Side-chain changes in a minibinder against a PSMD12/CSN4-like protein

The target is the PSMD12/CSN4-like N-terminal domain-containing protein from Rhabditida.

Target sequence: MDVDYESQVDEAIPKANAIAAKGDVAGALDSLANLEKLSRLGSDMKSNTRIVQHMVKLCFEGKKWDLLNDTILTLSKKRLIIKMAIAKMVRDACEMVEKMPNEELKMKLVDTLRTVTAGKVSAVARFFFLLYT

Starting binder sequence: DEDEEIIEEAASFLKSMRKLVKKRNSRIALLLYEVLASAFVFILEDNEEEEEEEEEEEEEEEED

This is the structural model for those sequences.
């Protein structure tokens, strides 16, 4: 049987939401950790992306700023990372920066995102920026 | 299909980057543009074929 993690993610997300609603965002992330690992190692791009995006969303909505930054860093350093999941996480986080209440929080998240993307930048990315300006 | 999802995500990245270009007088917007461009290139290049070089060798050497 080909293991499809989508059903397990569908069940896990409401459970994680319930934990986070009690104020235990770290516990909510822990409840998703095994599925994140399984979907990543099984190359289930769709399921892994859903989990990664949701973990970051829970941190942001719970206003757990330190945990948000730590989660982004941790997820970006996992073995066999799924590029789509990381890319969507980064884009979501960029939108979160714009919504944050103060500049200190914005700059910390920006620094985290720069750390995650460090060493992945190529001349091509900078060329596209110049092309659009 | 996965190809369609990648194309859709790339389009979303381009839209986000265009918004940031319009705000280029903002330091935060410029930094976010660099971050988005890096992530965009990351998903398009398939660039990890060499970067997954053998620093993870402890795992790949277990097969016989």
């Amino acid at each position: 049987m080909d293991v499809d993690y989508e059903s397990q993610v569908d069940e896990a997300i409401p459970k994680a939401n319930a934990i986070a609603a009690k104020g235990d965002v770290a516990g909510a992330l822990d409840s998703l950790a095994n599925l994140e690992k399984l979907s990543r190692l099984g190359s289930d791009m769709k399921s892994n992306t859903r989990i990664v995006q949701h973990m970051v969303k829970l941190c942001f909505e719970g206003k757990k700023w330190d945990l948000l930054n730590d989660t982004i860093l941790t997820l970006s350093k996992k073995r066999l990372i799924i590029k789509m999941a990381i890319a969507k996480m980064v884009r979501d986080a960029c939108e979160m920066v714009e919504k944050m209440p103060n500049e200190e929080l914005k700059m910390k998240l920006v620094d985290t995102l720069r750390t995650v993307t460090a060493g992945k930048v190529s001349a091509v990315a900078r060329f596209f920026f110049l092309l659009y300006t | 299909d996965e190809d369609e999802e990648i194309i859709e995500e790339a389009a979303s990245f381009l839209k986000s980057m265009r918004k940031l270009v319009k705000k280029r007088n903002s330091r935060i917007a410029l930094l976010l543009y660099e971050v988005l461009a890096s992530a965009f290139v990351f998903i398009l290049e398939d660039n990890e074929e060499e970067e997954e070089e053998e620093e993870e060798e402890e795992e790949e050497e277990e097969e016989d």

All structures and binding outcomes here are computed predictions, not laboratory measurements.

Trial 1. The binder takes methionine in place of Ile6, tyrosine in place of Phe42 and leucine in place of Ile43. Predicted affinity rises, and this becomes the working design. Met6 and Leu43 keep their predecessors' target partners, Met84 for both and Ala87 for Leu43. Tyr42 stays against the target's Lys83, Ile86 and Lys120 but leaves Ile81. The whole binder also shifts, and no single change can take the credit.

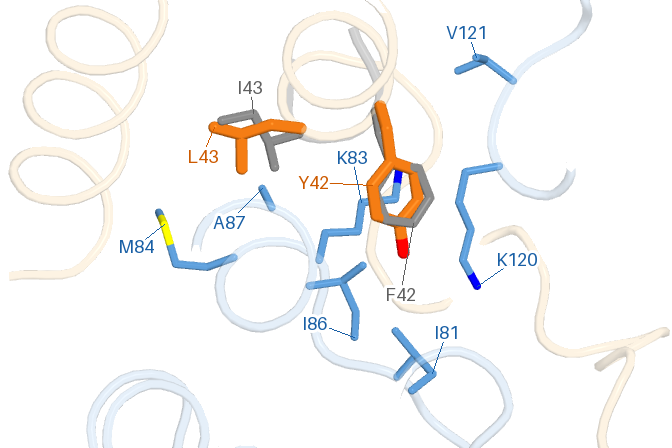
Tyrosine and leucine in place of Phe42 and Ile43, with old side chains gray, new ones orange and target residues, including Lys83 and Met84, blue. Dashes in these pictures mark polar contacts in a single prediction; the discussion ignores those that don't recur across predictions.

Trial 2. Lysine goes in place of Ala37, lysine in place of Glu62 and proline in place of Asp64. Computed binding holds level, so the working design stays. Lys37 rests against the target's Phe129 as alanine does, and the other positions lie in the binder's tail, without lasting target contact.

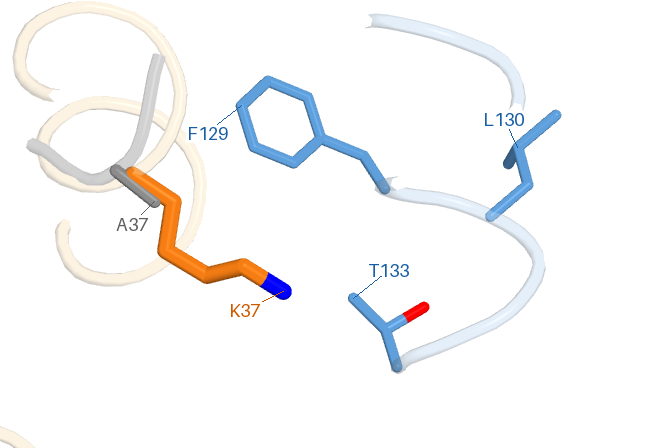
Lysine in place of Ala37, near the target's Phe129, Leu130 and Thr133.

Trial 3. With arginine in place of Glu2, valine in place of Ala39 and arginine in place of Glu45, predicted affinity is about the same, and nothing is kept. Val39 adds contact with the target's Ala87, and Arg45 forms a backbone hydrogen bond with target Lys83. Losses elsewhere, including the salt bridge from binder Glu9 to target Lys88, may offset these gains.

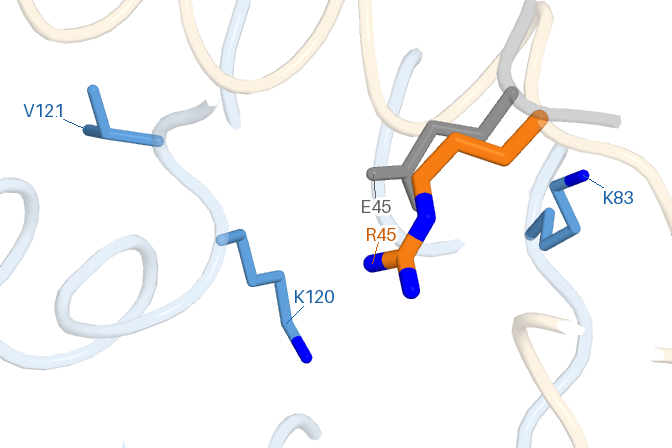
Arginine in place of Glu45, near the target's Lys83, Lys120 and Val121.

Trial 4. The first helix receives isoleucine in place of Phe13. The binder is predicted to bind more tightly, and the change is kept. Phenylalanine lies against the target's Ala87 and Arg91, whereas isoleucine only grazes Arg91. The smaller side chain may let the helices settle differently: binder Ser12 now meets Arg91, and binder Tyr42 gains a backbone hydrogen bond with target Lys83.

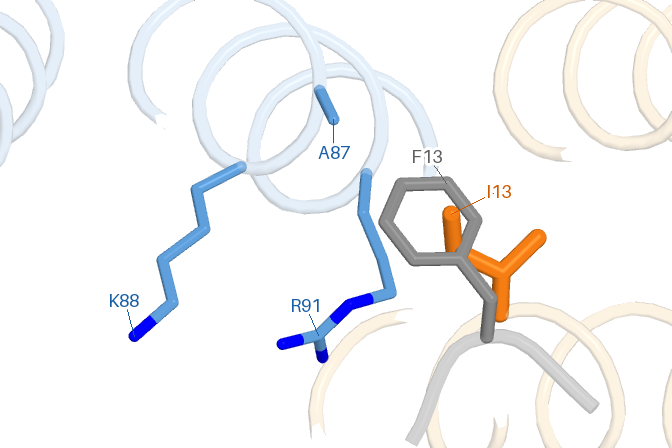
Isoleucine in place of Phe13, near the target's Ala87, Lys88 and Arg91.

Trial 5. Isoleucine returns in place of Met6, with tyrosine in place of Glu55. Computed binding goes up, and both are carried forward. Ile6 sits against the target's Met84, which Met6 by now only brushes, while position 55, in the third helix, has no regular target partner either way. The contacts suggest a better hydrophobic fit at position 6, though that change is not isolated.

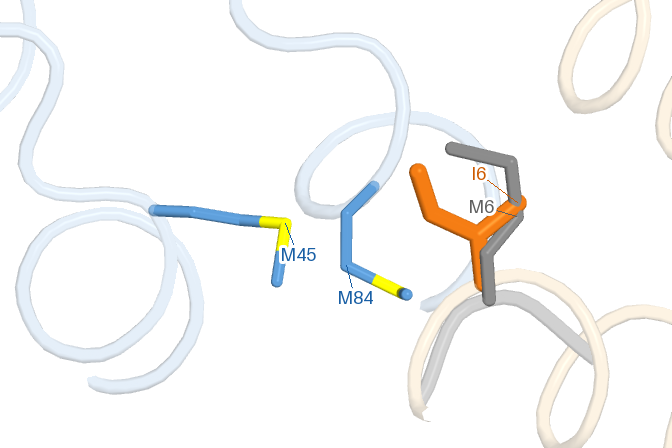
Isoleucine in place of Met6, near the target's Met45 and Met84.

Trial 6. The changes are alanine in place of Glu5, aspartate in place of Ser38 and threonine in place of Tyr42. Predicted affinity falls sharply, and all are dropped. The binder adopts a different placement, and each position loses its target partners: Met45 and Lys46 for position 5, Thr117 for position 38, and Lys83, Ile86 and Lys120 for position 42. Trimming contacts on both helices at once may be what dislodges it.

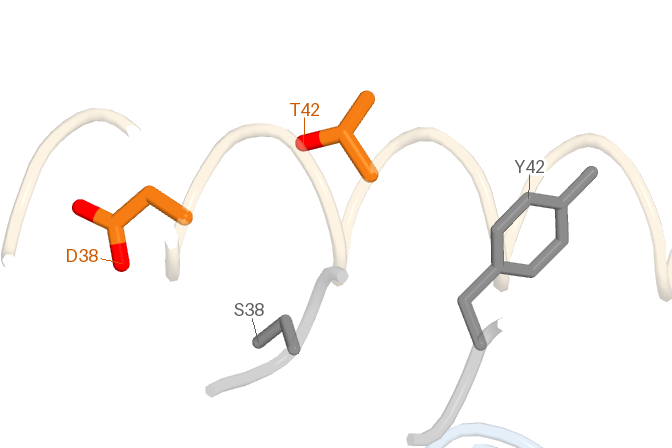
Threonine and aspartate in place of Tyr42 and Ser38, with the old binder overlaid on the new placement.

Trial 7. Given asparagine in place of Tyr42, alanine in place of Glu45 and aspartate in place of Glu50, the binder is predicted to bind far worse, and the working design stands. No reliable placement emerges, so new contacts cannot be read. Beforehand, Tyr42 and Glu45 both make backbone hydrogen bonds with the target's Lys83, and Glu50 skims its Ile81. Losing the aromatic ring is a plausible cause.

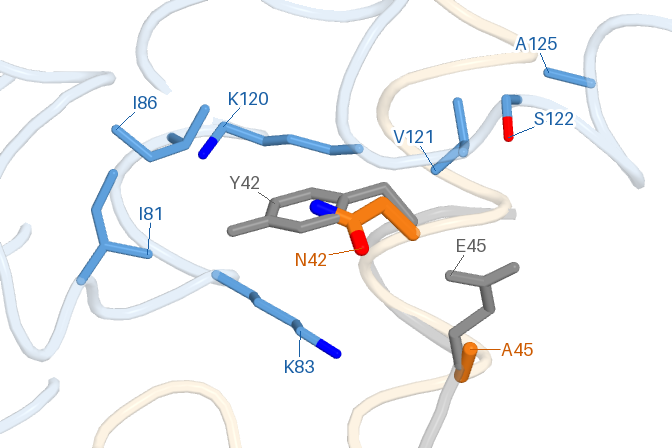
Asparagine and alanine in place of Tyr42 and Glu45, with the target's Lys83, Ile86 and Lys120.

Trial 8. Threonine goes in place of Glu5, alone. Computed binding goes down, so glutamate stays. Both side chains meet the target's Met45, but only glutamate reaches its Lys46 and forms a salt bridge. Threonine is short and neutral, which suggests that reach or negative charge matters here.

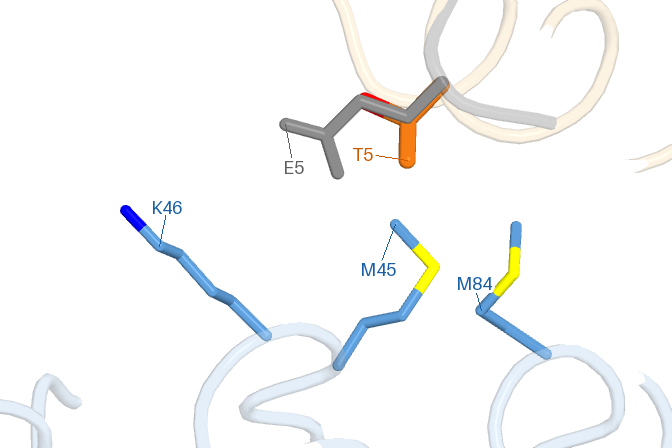
Threonine in place of Glu5, near the target's Met45, Lys46 and Met84.

Trial 9. The binder takes lysine in place of Ser12, lysine in place of Arg24 and aspartate in place of Ser38. Predicted affinity hardly moves, and the set is not kept. Where serine meets only the target's Thr117, Asp38 hydrogen-bonds to it, reaches Val121 and forms a salt bridge with Arg126. Lys12, however, brings a positive charge close to the target's Arg91, and that repulsion may cancel the benefit. Loop position 24 stays off the interface.

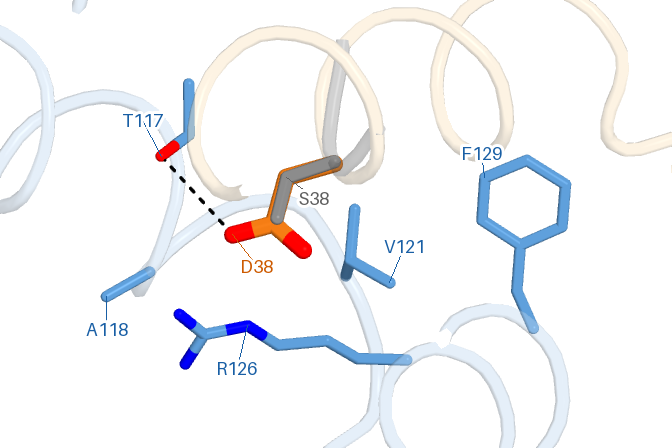
Aspartate in place of Ser38, near the target's Thr117, Val121 and Arg126.

Trial 10. Aspartate in place of Ser38 now comes with arginine in place of Val21 and glycine in place of Glu59. This version is predicted to bind better and becomes the working design. Asp38 again pairs with the target's Arg126, this time with no added lysine beside Arg91. Arg21 hydrogen-bonds to the backbone of target Thr133, where valine has no partner, and position 59 remains unengaged. Either new polar contact could contribute.

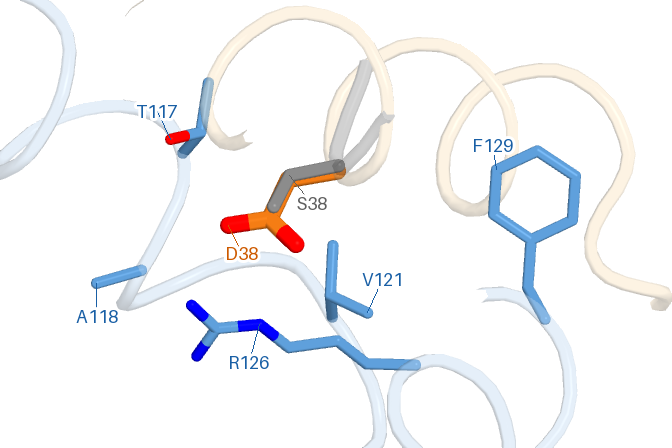
Aspartate in place of Ser38, with the target's Thr117, Val121, Arg126 and Phe129.

Trial 11. Lysine in place of Arg24, on its own, leaves computed binding essentially unchanged and is not adopted. The swap preserves the positive charge at a loop position where neither side chain holds on to the target.

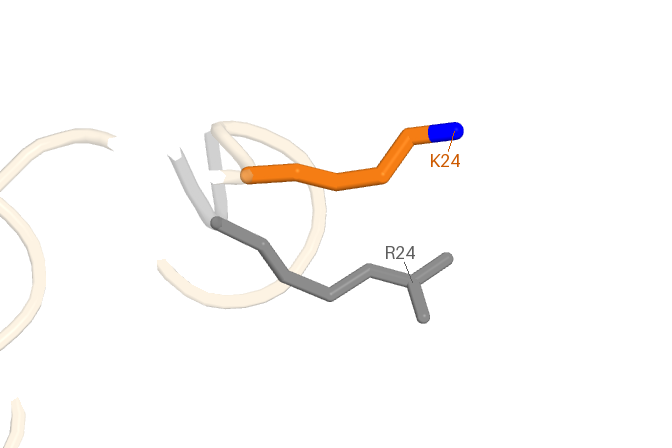
Lysine in place of Arg24, with no target residue close enough to draw.

Trial 12. Glutamate goes in place of Leu14, serine in place of Glu48 and leucine in place of Glu52. The binder is predicted to bind more weakly, and the changes are discarded. Leu14 lies against the target's Phe129, a contact that glutamate gives up, while positions 48 and 52 have no lasting partners before or after. The likeliest reading is that a carboxylate suits this aromatic surface poorly.

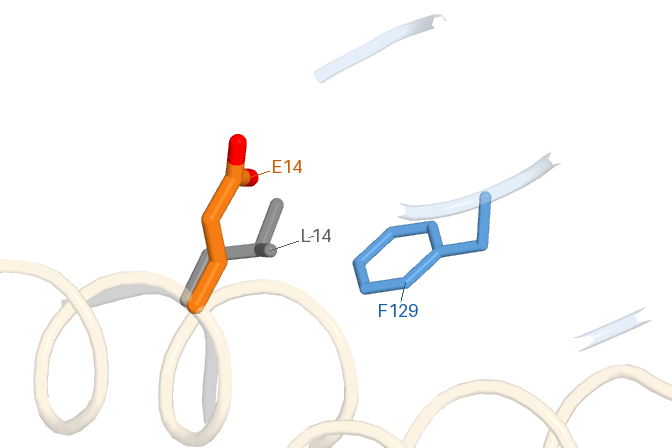
Glutamate in place of Leu14, near the target's Phe129.

Trial 13. With glutamine in place of Asp46 and alanine in place of Glu56, predicted affinity stays level, and neither is retained. The binder's Gln46 gains only a glancing contact with target Lys83, while its Tyr42 loses the backbone hydrogen bond to that residue. Position 56 remains outside the interface.

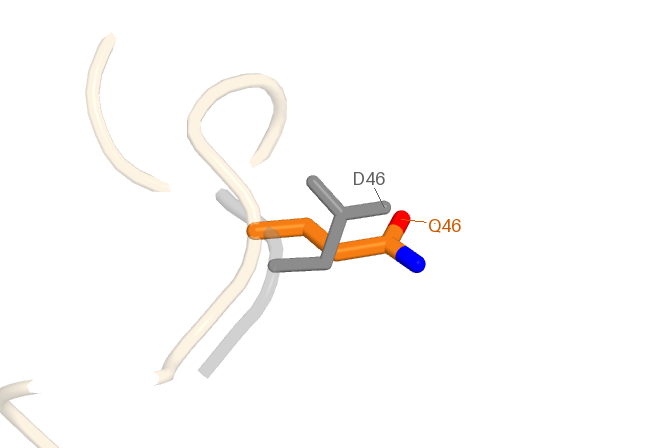
Glutamine in place of Asp46, with no target residue close enough to draw.

Trial 14. The first helix takes histidine in place of Glu5 and tyrosine in place of Glu9. Computed binding goes down steeply, so both glutamates stay. His5 leaves the target's Met45 and only brushes Met84. Tyr9 spreads over the target's Met84, Ala87, Lys88 and Arg91, but cannot make glutamate's salt bridge with Arg91. Removing negative charge opposite this basic surface probably costs more than the ring supplies.

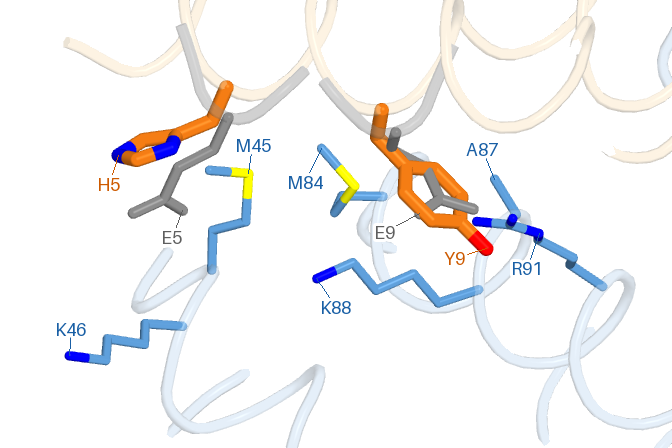
Histidine and tyrosine in place of Glu5 and Glu9, near the target's Met45, Met84, Lys88 and Arg91.

Trial 15. The changes are arginine in place of Lys19 and threonine in place of Tyr42. Predicted affinity falls, and neither is kept. Arg19 gains a salt bridge with the target's Glu98. Thr42, though, loses target Ile86 and the backbone hydrogen bond, and scarcely reaches Lys83 and Lys120. Threonine seems too small to cover the isoleucine and the lysines' hydrocarbon stems as a ring can.

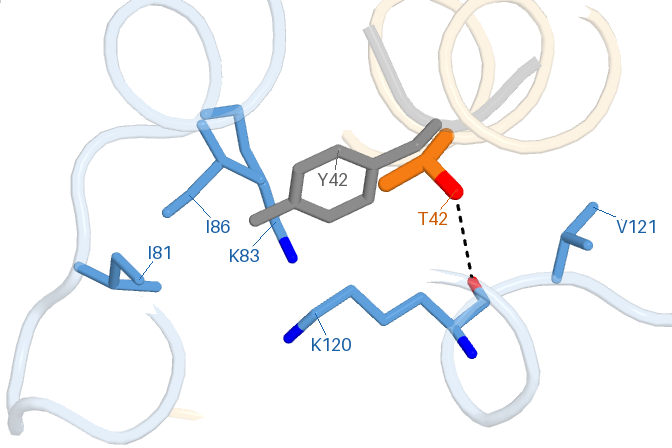
Threonine in place of Tyr42, near the target's Lys83, Ile86 and Lys120.

Trial 16. The binder receives valine in place of Glu2, histidine in place of Phe40 and arginine in place of Tyr42. It is predicted to bind far more weakly, and the working design stands. Val2 keeps contact with the target's Met45, but His40 loses its Phe129. Arg42 leaves tyrosine's site and hydrogen-bonds to the backbone of target Thr117. Both lost ring contacts probably matter, though their shares cannot be separated.

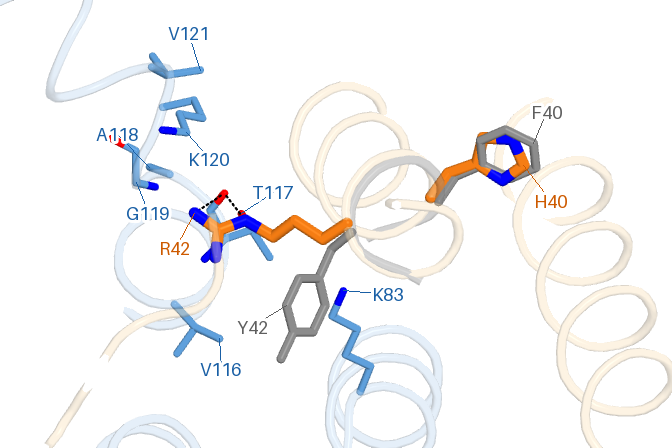
Histidine and arginine in place of Phe40 and Tyr42, near the target's Lys83, Thr117 and Lys120.

Trial 17. Serine goes in place of Glu57. Computed binding is much as before, and glutamate remains. Neither residue engages the target from this spot in the third helix, so the lost charge presumably matters little.

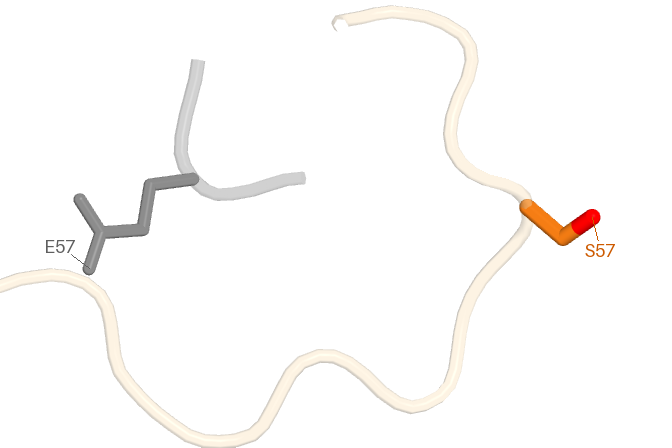
Serine in place of Glu57, with the old binder overlaid on the new placement.

Trial 18. With only tyrosine in place of Glu9, the binder is predicted to bind worse, and the change is dropped. The salt bridge with the target's Arg91 disappears, and neither the ring's wider contact nor new hydrogen bonds to Arg91 from binder Ser12 and Ser16 appear to compensate. The fall is smaller than in trial 14, suggesting that histidine at position 5 carries a further cost there.

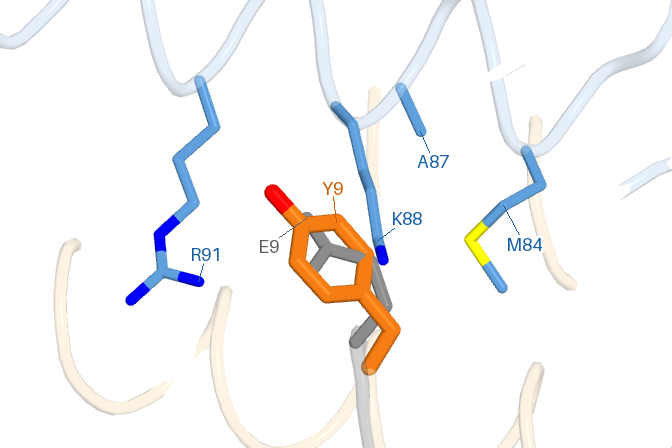
Tyrosine in place of Glu9, near the target's Met84, Ala87, Lys88 and Arg91.

The best design overall comes from trial 10 and is predicted to bind far better than the start. It carries Ile13, Arg21, Asp38, Tyr42, Leu43, Tyr55 and Gly59, with Ile6 restored.

Final binder sequence: DEDEEIIEEAASILKSMRKLRKKRNSRIALLLYEVLADAFVYLLEDNEEEEEEEYEEEGEEEED

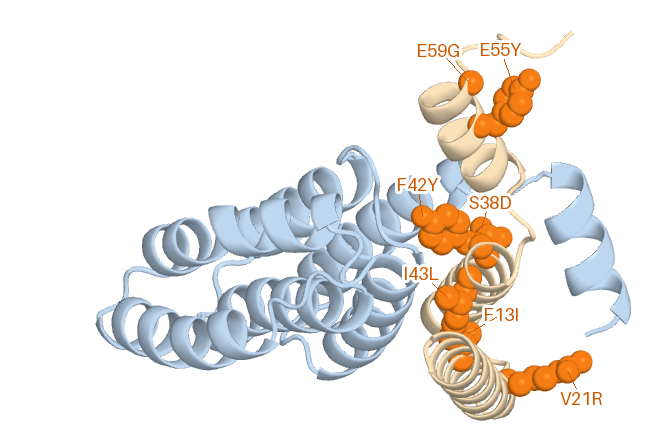
The final complex, with the target pale blue, the binder pale orange and side chains that differ from the start as orange spheres.

The predictions favor a hydrophobic face on the binder's first two helices, edged with complementary charges. Binder Ile28, Leu31, Leu32, Val35 and Leu36, never varied here, cover the target around Cys94, Met107 and Val110. Nonpolar side chains at binder positions 6 and 43 meet target Met84, and those at 14, 17, 37, 40 and 41 surround target Phe129. Binder position 42 appears to want an aromatic ring against the target's Lys83, Ile86 and Lys120, whereas position 13 fares better with isoleucine than phenylalanine.

Glutamate is favored at binder positions 5 and 9, the latter paired with target Arg91. Aspartate at 38, facing target Arg126, and arginine at 21, reaching target Thr133, belong to a favored combination, though neither is tested alone. The predictions argue against small or charged replacements at 42, polar ones at 14 and 40, and possibly positive charge at 12, all judged from grouped changes. The binder's third helix and tail make little contact and offer no clear route to tighter predicted binding.